Interviewer: What chemical problem does this site on bacterial 8-oxo-dGTP diphosphatase pose?

Designer: It mixes a hydrophobic patch with charges of both signs and exposed backbone, so an antibody has to cover greasy side chains while finding partners for the polar groups it buries. All structures and outcomes here are computed, not measured, and real binding may differ.

Interviewer: The target sequence is: MICRRGQYLLCKRPDGKRHGGLWEFPGGKLETGEDHFAAAKRELLEELSLKVTVCGDSLHSVADPQSPFIVDFVLTKVEGTPKLHEHQALLWVNADELSSLALAPSDKKFVQERKEVLKEIAERNMESEINE

The starting antibody Fv is: VH: QVQLQQSDAELVKPGASVKISCKASGYTFGNYFMHWVKQKPEQGLEWIGYIFPSIDRTKYNEKFKGKATLTADKSSSTAYMQLNSLTSEDSAVYFCKMESFKYWGQGTTLTVSS VL: DIVMTQSQKFMSTSLGNRVSVTCKASQNINKFLAWFQQKPGQSPKTLIYSASNRFSGVPDRFTGSGSGTDFTLTINNVQSEDLAEYFCQQYYDQPLTFGGGTKLEIK

This is the structural model for those sequences.
């Protein structure tokens, strides 16, 4: 997860075969021998051309009964301007706008369960980190 | 099955305002960007901006800031573009377009005549 | 702004031939390029997205290739209904920008 100027970066998944693209926080799967920092560094560089400088602890974990994966939500600090490589689109959204997006299931559950935490994080990151 | 139906051609006087509509069907209107594009025969295609209706997020080409205002009505699945302070340079065909590249409306011809 | 250049404004060909329309970006746009077809008096129609993916309903004779800065739309076995203007558009960065167009004629 990335937060700047009180807004979170959301990325639209490429069009699925039978489904429209859903919105998700950027990230991906851990590879063998990676921790969250190593995975975040690799994935955010590959997907968005962003350099991860800080990786926080897990804010939330979501298990899917139909999947062997647990989805961990971690806050990162990054350098650079996001550039698309695989995702179809991106949006910067405030905490109140997150529930209005068509989110991937794990991301939807996270937003519903951690709404106040997401508001607090957004408030702490209201300072201008990027001059446009 | 996706359809973007735009409002009829407009003939207007300089200095007036116009509001062009784009009614969407065949998809969930709020989940997709709606873009607007201007076409003049000798000057090609220009991107005006977009709206993302679920959160009323807009972005504008700097060239069209102050000229165009993008809005949407989710209950009617309709996007709108208002053009203000019209001049002959605003005479063009205007298109709505779903996402960066997907489906185009049929176009709305605007003629600004003194 | 990213400038999209279609250096060939007009092209002529014969039925059944292969023709290639080129588009050049002023900077690397990865594969975020679309091709549109516009027939006289009509709205544009999407042919290709992501540089090489055919949009729904587009005949196999239309193919897109390239990445980075140099892109090509190839029309194989040109048909009479392919008489149109062809535009590229980048969607890598805002503002979205279009090529100047290439008009295809049949001799």
């Amino acid at each position: 997860m990335i937060c700047r100027r009180g807004q979170y970066l959301l990325c639209k998944r490429p069009d699925g075969k039978r489904h429209g693209g859903l919105w998700e926080f950027p990230g991906g799967k851990l590879e063998t021998g990676e921790d969250h920092f190593a995975a975040a560094k690799r994935e955010l560089l590959e997907e968005l051309s962003l350099k991860v400088t800080v990786c926080g602890d897990s804010l939330h974990s979501v298990a899917d009964p139909q999947s062997p994966f647990i989805v961990d939500f971690v806050l990162t600090k990054v350098e650079g301007t996001p550039k698309l490589h695989e995702h179809q689109a991106l949006l910067w959204v405030n905490a109140d706008e997150l529930s209005s997006l068509a989110l991937a299931p794990s991301d939807k559950k996270f937003v519903q369960e951690r709404k106040e935490v997401l508001k607090e994080i957004a408030e702490r990151n209201m300072e201008s980190e990027i001059n446009e | 099955q996706v359809q973007l139906q735009q409002s009829d051609a407009e003939l207007v006087k300089p200095g007036a305002s116009v509001k062009i509509s784009c009614k969407a069907s065949g998809y969930t209107f709020g989940n997709y960007f709606m873009h607007w594009v201007k076409q003049k025969p000798e000057q090609g295609l220009e991107w005006i901006g977009y709206i993302f209706p679920s959160i009323d997020r807009t972005k504008y080409n700097e060239k069209f800031k102050g000229k165009a205002t993008l809005t949407a009505d989710k209950s009617s699945s309709t996007a709108y573009m208002q053009l203000n302070s019209l001049t002959s340079e605003d005479s063009a065909v205007y298109f709505c377009k779903m996402e960066s590249f997907k489906y185009w409306g049929q176009g709305t011809t605007l003629t600004v005549s003194s | 702004d990213i400038v999209m250049t279609q250096s060939q404004k007009f092209m002529s060909t014969s039925l059944g031939n292969r023709v290639s329309v080129t588009c050049k970006a002023s900077q690397n746009i990865n594969k975020f390029l679309a091709w549109f077809q516009q027939k006289p008096g009509q709205s544009p129609k999407t042919l290709i997205y992501s540089a090489s993916n055919r949009f729904s309903g587009v005949p196999d004779r239309f193919t897109g290739s390239g990445s980075g800065t140099d892109f090509t739309l190839t029309i194989n076995n040109v048909q009479s209904e392919d008489l149109a203007e062809y535009f590229c558009q980048q969607y890598y960065d805002q503002p979205l920008t279009f090529g100047g167009g290439t008009k295809l004629e049949i001799k």

Numbering runs sequentially along each chain, with HC and LC marking the antibody's heavy and light chains. What happens with HC R57→V?

Designer: That mutant comes out far behind in the prediction. HC R57 forms a salt bridge with target E97 and a hydrogen bond to the backbone of target W92. Valine's side chain can make neither, which probably explains why no reliable complex emerges.

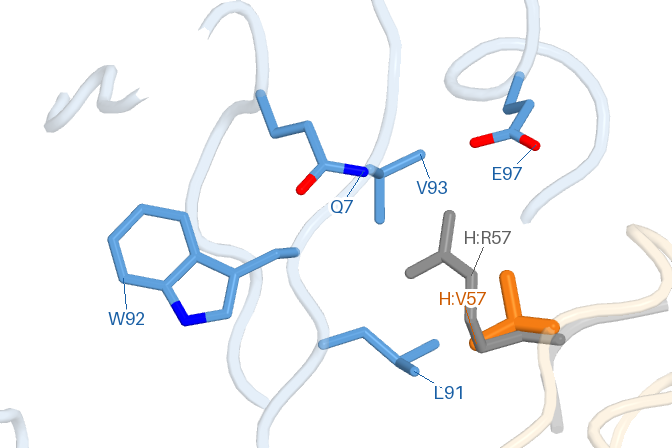
HC R57→V near target Q7, L91, W92, V93 and E97, with the old side chain gray, the new one orange and target residues blue. Here and below, any dashes link polar atoms that lie close in one sampled model; a bond that most other predictions lack is treated as absent in the text.

Interviewer: And HC F33→M?

Designer: It is predicted to be harmful. HC F33 rests against target W23, A89 and L91, whereas the mutant's placement is uncertain. Methionine is hydrophobic too, so the patch may prefer a flat, rigid ring.

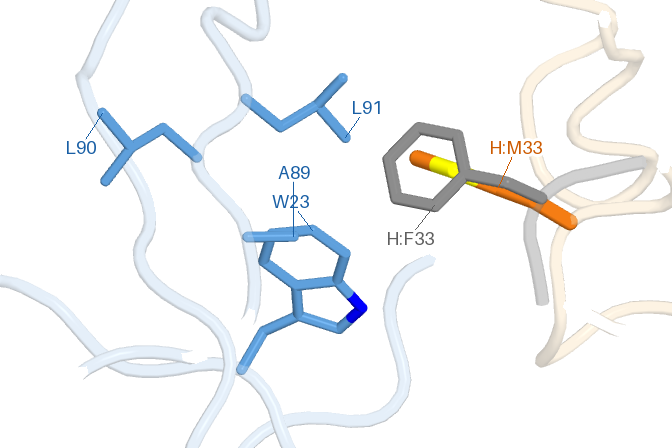
HC F33→M beside target W23, A89, L90 and L91.

Interviewer: What does HC E99→R do?

Designer: It is expected to give a much weaker binder. HC E99 pairs with target K12, and with arginine the model finds no convincing arrangement. Reversing the charge presumably turns attraction into repulsion.

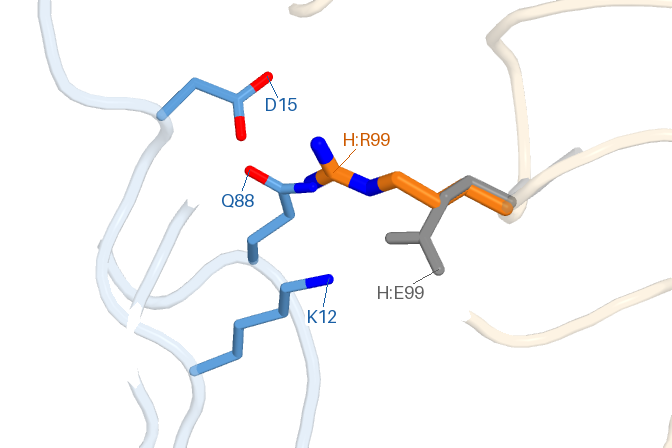
HC E99→R overlaid on the earlier design's pose, with target K12, D15 and Q88.

Interviewer: How about LC Y92→W?

Designer: The prediction puts it far behind. LC Y92 lies against target K83, and the mutant has no dependable pose. The larger ring may not fit where tyrosine does.

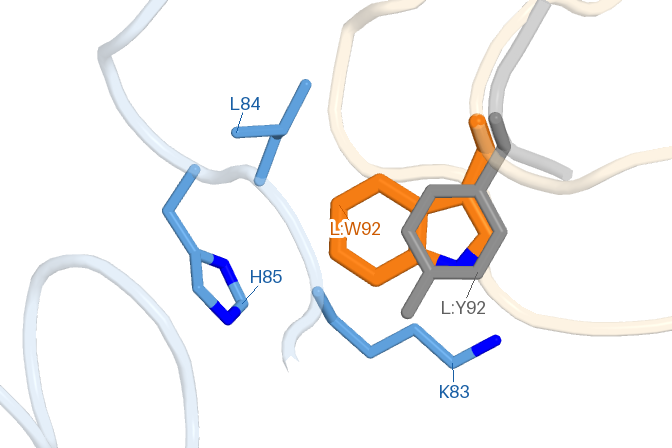
LC Y92→W near target K83, L84 and H85.

Interviewer: What about HC R57→I together with LC F32→N?

Designer: The pair is predicted to be very harmful, leaving the docking unresolved. It removes the arginine that holds target W92 and E97, and the ring that covers target L84 and H85. The earlier valine mutant suggests that losing arginine could be enough, so I cannot judge the asparagine separately.

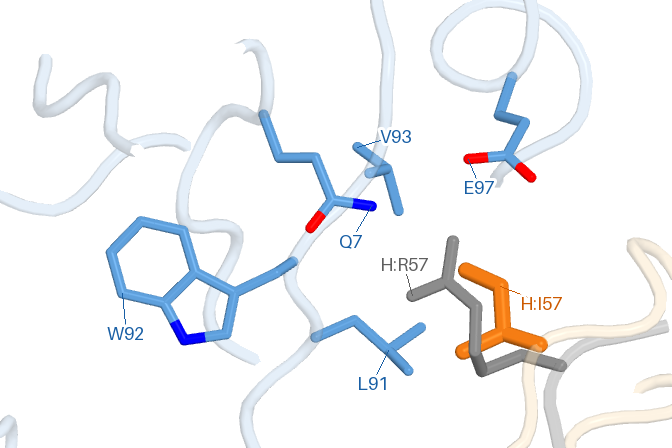
HC R57→I among target Q7, L91, W92, V93 and E97.

Interviewer: And LC N30→K?

Designer: It is predicted to be harmless but brings no gain, so the starting design stays. LC N30 hydrogen-bonds to target H85 and to the backbone of target L84. Lysine keeps only the backbone bond, suggesting that the other is dispensable here.

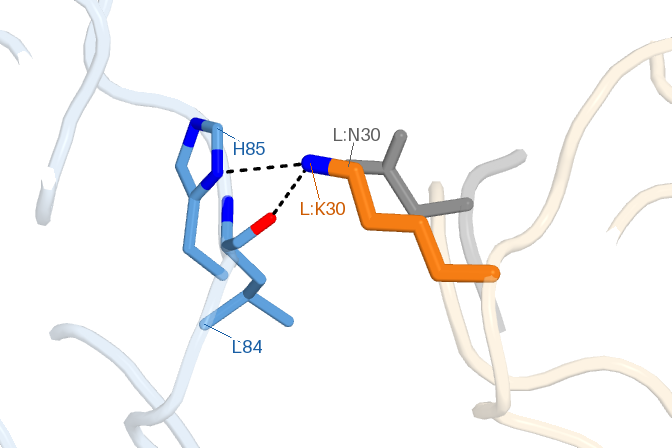
LC N30→K beside target L84 and H85.

Interviewer: How does HC F52→W fare?

Designer: A much weaker binder is expected. HC F52 nestles against target W23, L91 and L101, but with tryptophan the antibody cannot be placed reliably. My inference is that this spot has little room for extra bulk.

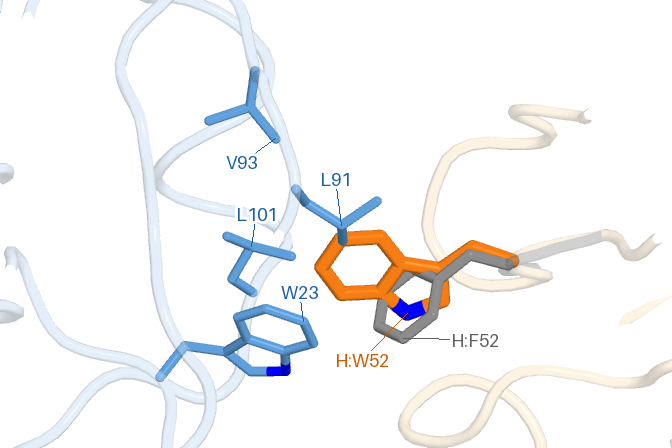
HC F52→W overlaid on the earlier design's pose, with target W23, L91, V93 and L101.

Interviewer: And nearby, HC S54→Q?

Designer: That also falls far behind in the prediction. HC S54 sits against target S100, and the mutant yields no trustworthy interface. Glutamine may be too long for such a close approach.

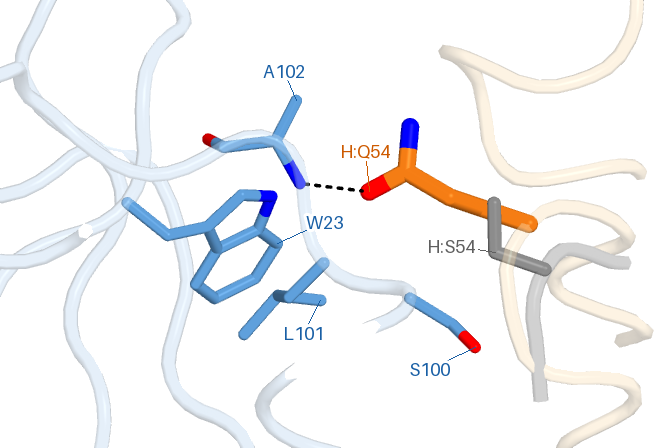
HC S54→Q near target W23, S100, L101 and A102.

Interviewer: What comes of HC F101→N?

Designer: It comes out ahead in the prediction and becomes the best design so far. This CDR-H3 phenylalanine has no consistent target contact, while asparagine just grazes target Q88. So faint a contact explains little, though a small polar residue may suit that neighborhood better.

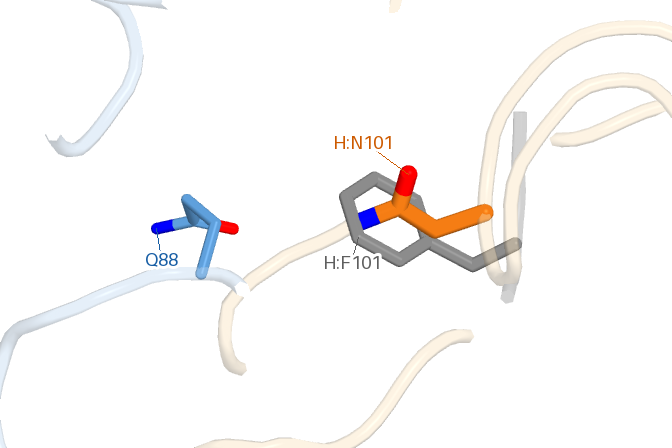
HC F101→N beside target Q88.

Interviewer: On that background, what about HC F52→L?

Designer: The prediction has it about level, and it is not kept. Leucine loses the ring's contact with target W23 and only brushes target L91 and L101. Meanwhile HC N31 gains packing against target A102, and HC I55 against target S100 and L101. Those neighbors may compensate for the smaller side chain.

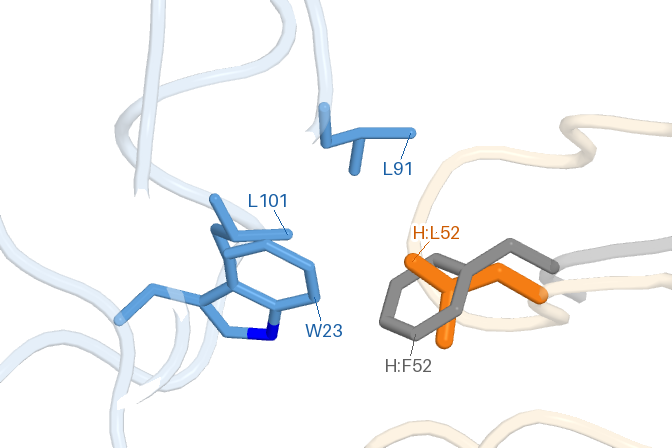
HC F52→L with target W23, L91 and L101.

Interviewer: And HC I55→G with LC N30→M?

Designer: Together they are predicted to be very harmful, with no well-defined complex. Glycine removes the side chain that leans on target E97 and may loosen CDR-H2. Methionine cannot reproduce asparagine's hydrogen bonds to target H85 and the L84 backbone. Either or both could be responsible.

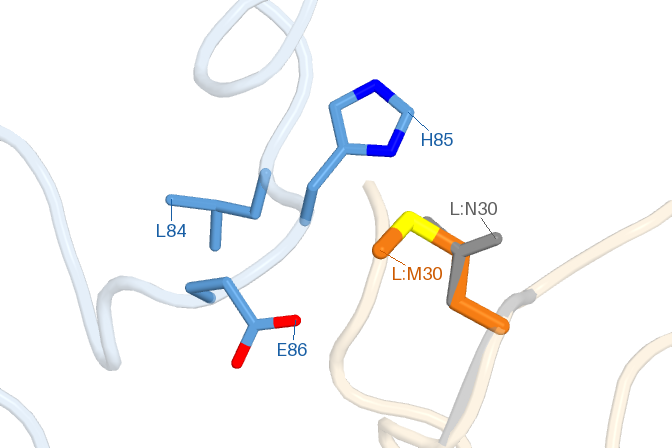
LC N30→M overlaid on the earlier design's pose, with target L84, H85 and E86.

Interviewer: What does LC F32→V do?

Designer: This mutant is expected to be a stronger binder, and it is carried forward. In the preceding design, the ring touches target L84, H85 and H87, while valine keeps only L84. However, HC N101 now hydrogen-bonds to target Q88, and LC N30 presses against target H85. Trimming the ring may let those residues settle closer.

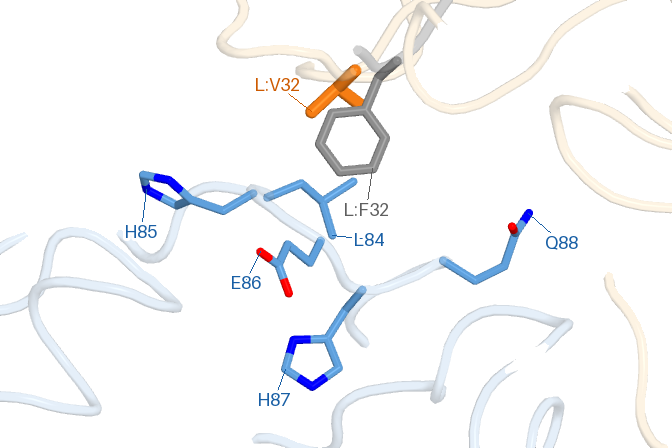
LC F32→V near target L84, H85, E86, H87 and Q88.

Interviewer: How about HC Y50→P plus HC S100→N?

Designer: In the prediction, the pair lands behind the best design so far. Proline loses tyrosine's light touch on target L91, while HC N100 skims target L84 as well as the Q88 that serine reaches. HC N31 gains hydrogen bonds to target W23 and the G21 backbone, and LC D93 gains a salt bridge with target K83, but HC F33 loses contact with target W23. That loss may outweigh the polar gains, though neither mutation can be singled out.

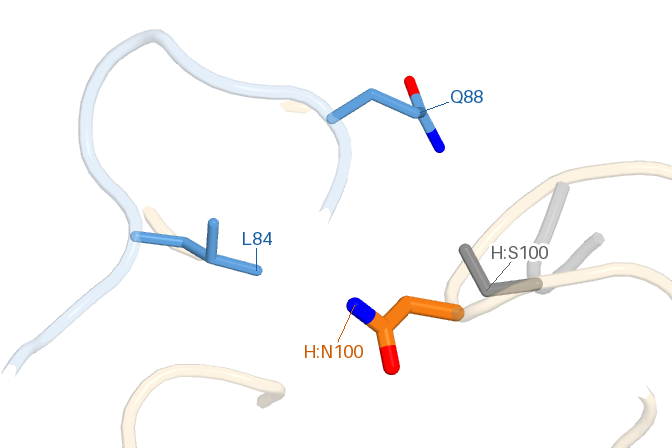
HC S100→N beside target L84 and Q88.

Interviewer: And HC N31→D with LC Q94→E?

Designer: The combination is predicted to be helpful, and both are kept. At HC position 31, the backbone still hydrogen-bonds to target K12, but packing against target A102 disappears. LC position 94 has no stable contact before or after. These contacts do not explain the gain. Added negative charge might complement target K12 and K83, but neither mutation is tested alone.

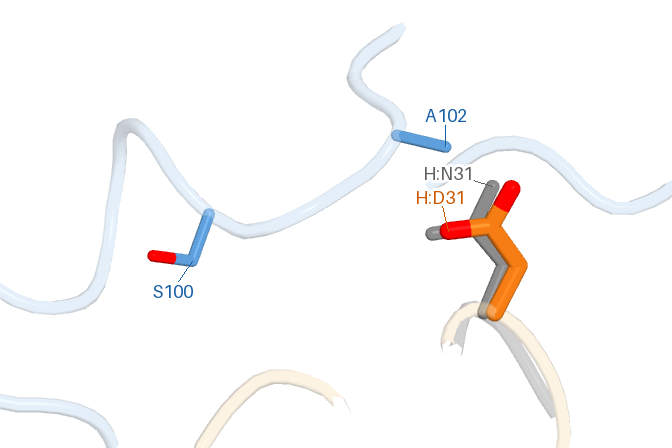
HC N31→D near target S100 and A102.

Interviewer: What happens with HC F33→K?

Designer: It is expected to be a far weaker binder and is dropped. The ring covering target W23, A89 and L91 is gone, and no clear binding mode remains. Like methionine, lysine lacks the flat shape, and burying its charge probably costs more still.

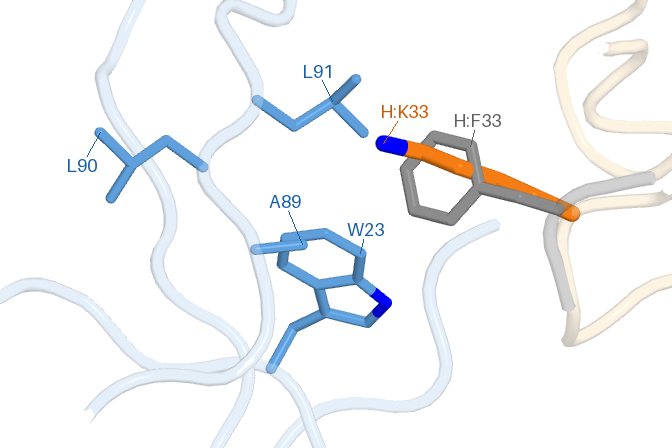
HC F33→K beside target W23, A89, L90 and L91.

Interviewer: Which design is best overall?

Designer: The one carrying HC N31→D, HC F101→N, LC F32→V and LC Q94→E. It comes out far ahead of the start in the prediction, with a confidently modelled interface. Its sequence is: VH: QVQLQQSDAELVKPGASVKISCKASGYTFGDYFMHWVKQKPEQGLEWIGYIFPSIDRTKYNEKFKGKATLTADKSSSTAYMQLNSLTSEDSAVYFCKMESNKYWGQGTTLTVSS VL: DIVMTQSQKFMSTSLGNRVSVTCKASQNINKVLAWFQQKPGQSPKTLIYSASNRFSGVPDRFTGSGSGTDFTLTINNVQSEDLAEYFCQQYYDEPLTFGGGTKLEIK

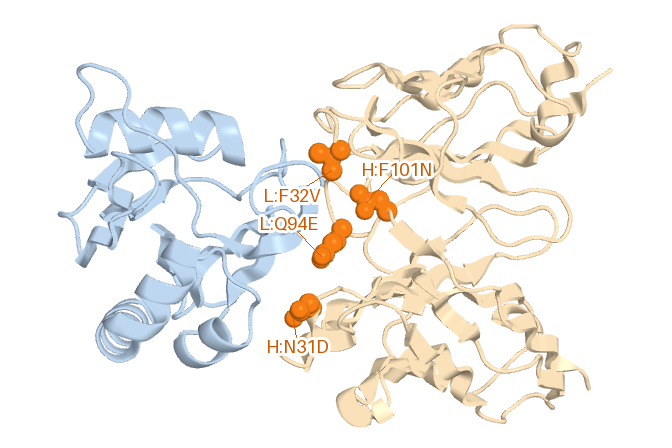
The whole final complex, with the target pale blue, the binder pale orange and side chains that differ from the start as orange spheres.

Interviewer: So what does this target want from a binder?

Designer: The predictions favor a hydrophobic center over target W23 and L91. That means phenylalanine at HC 33 and phenylalanine or leucine at HC 52, with HC I55 alongside. Around it they favor matched charges, with HC R57 facing target E97 and HC E99 facing target K12. HC K102 also pairs with target D15, though no mutant tests it.

Smaller residues are favored at HC 101, where asparagine bonds to target Q88, and at LC 32, where valine meets target L84. At LC 30, asparagine or lysine can donate a hydrogen bond to the target L84 backbone, and tyrosine at LC 92 suits target K83. Acidic residues at HC 31 and LC 94 are favored as a pair.

The predictions argue against removing the HC R57 salt bridge, reversing the charge of HC E99, or placing lysine on the hydrophobic patch. They also disfavor the added bulk of tryptophan at HC 52 or LC 92, and of glutamine at HC 54.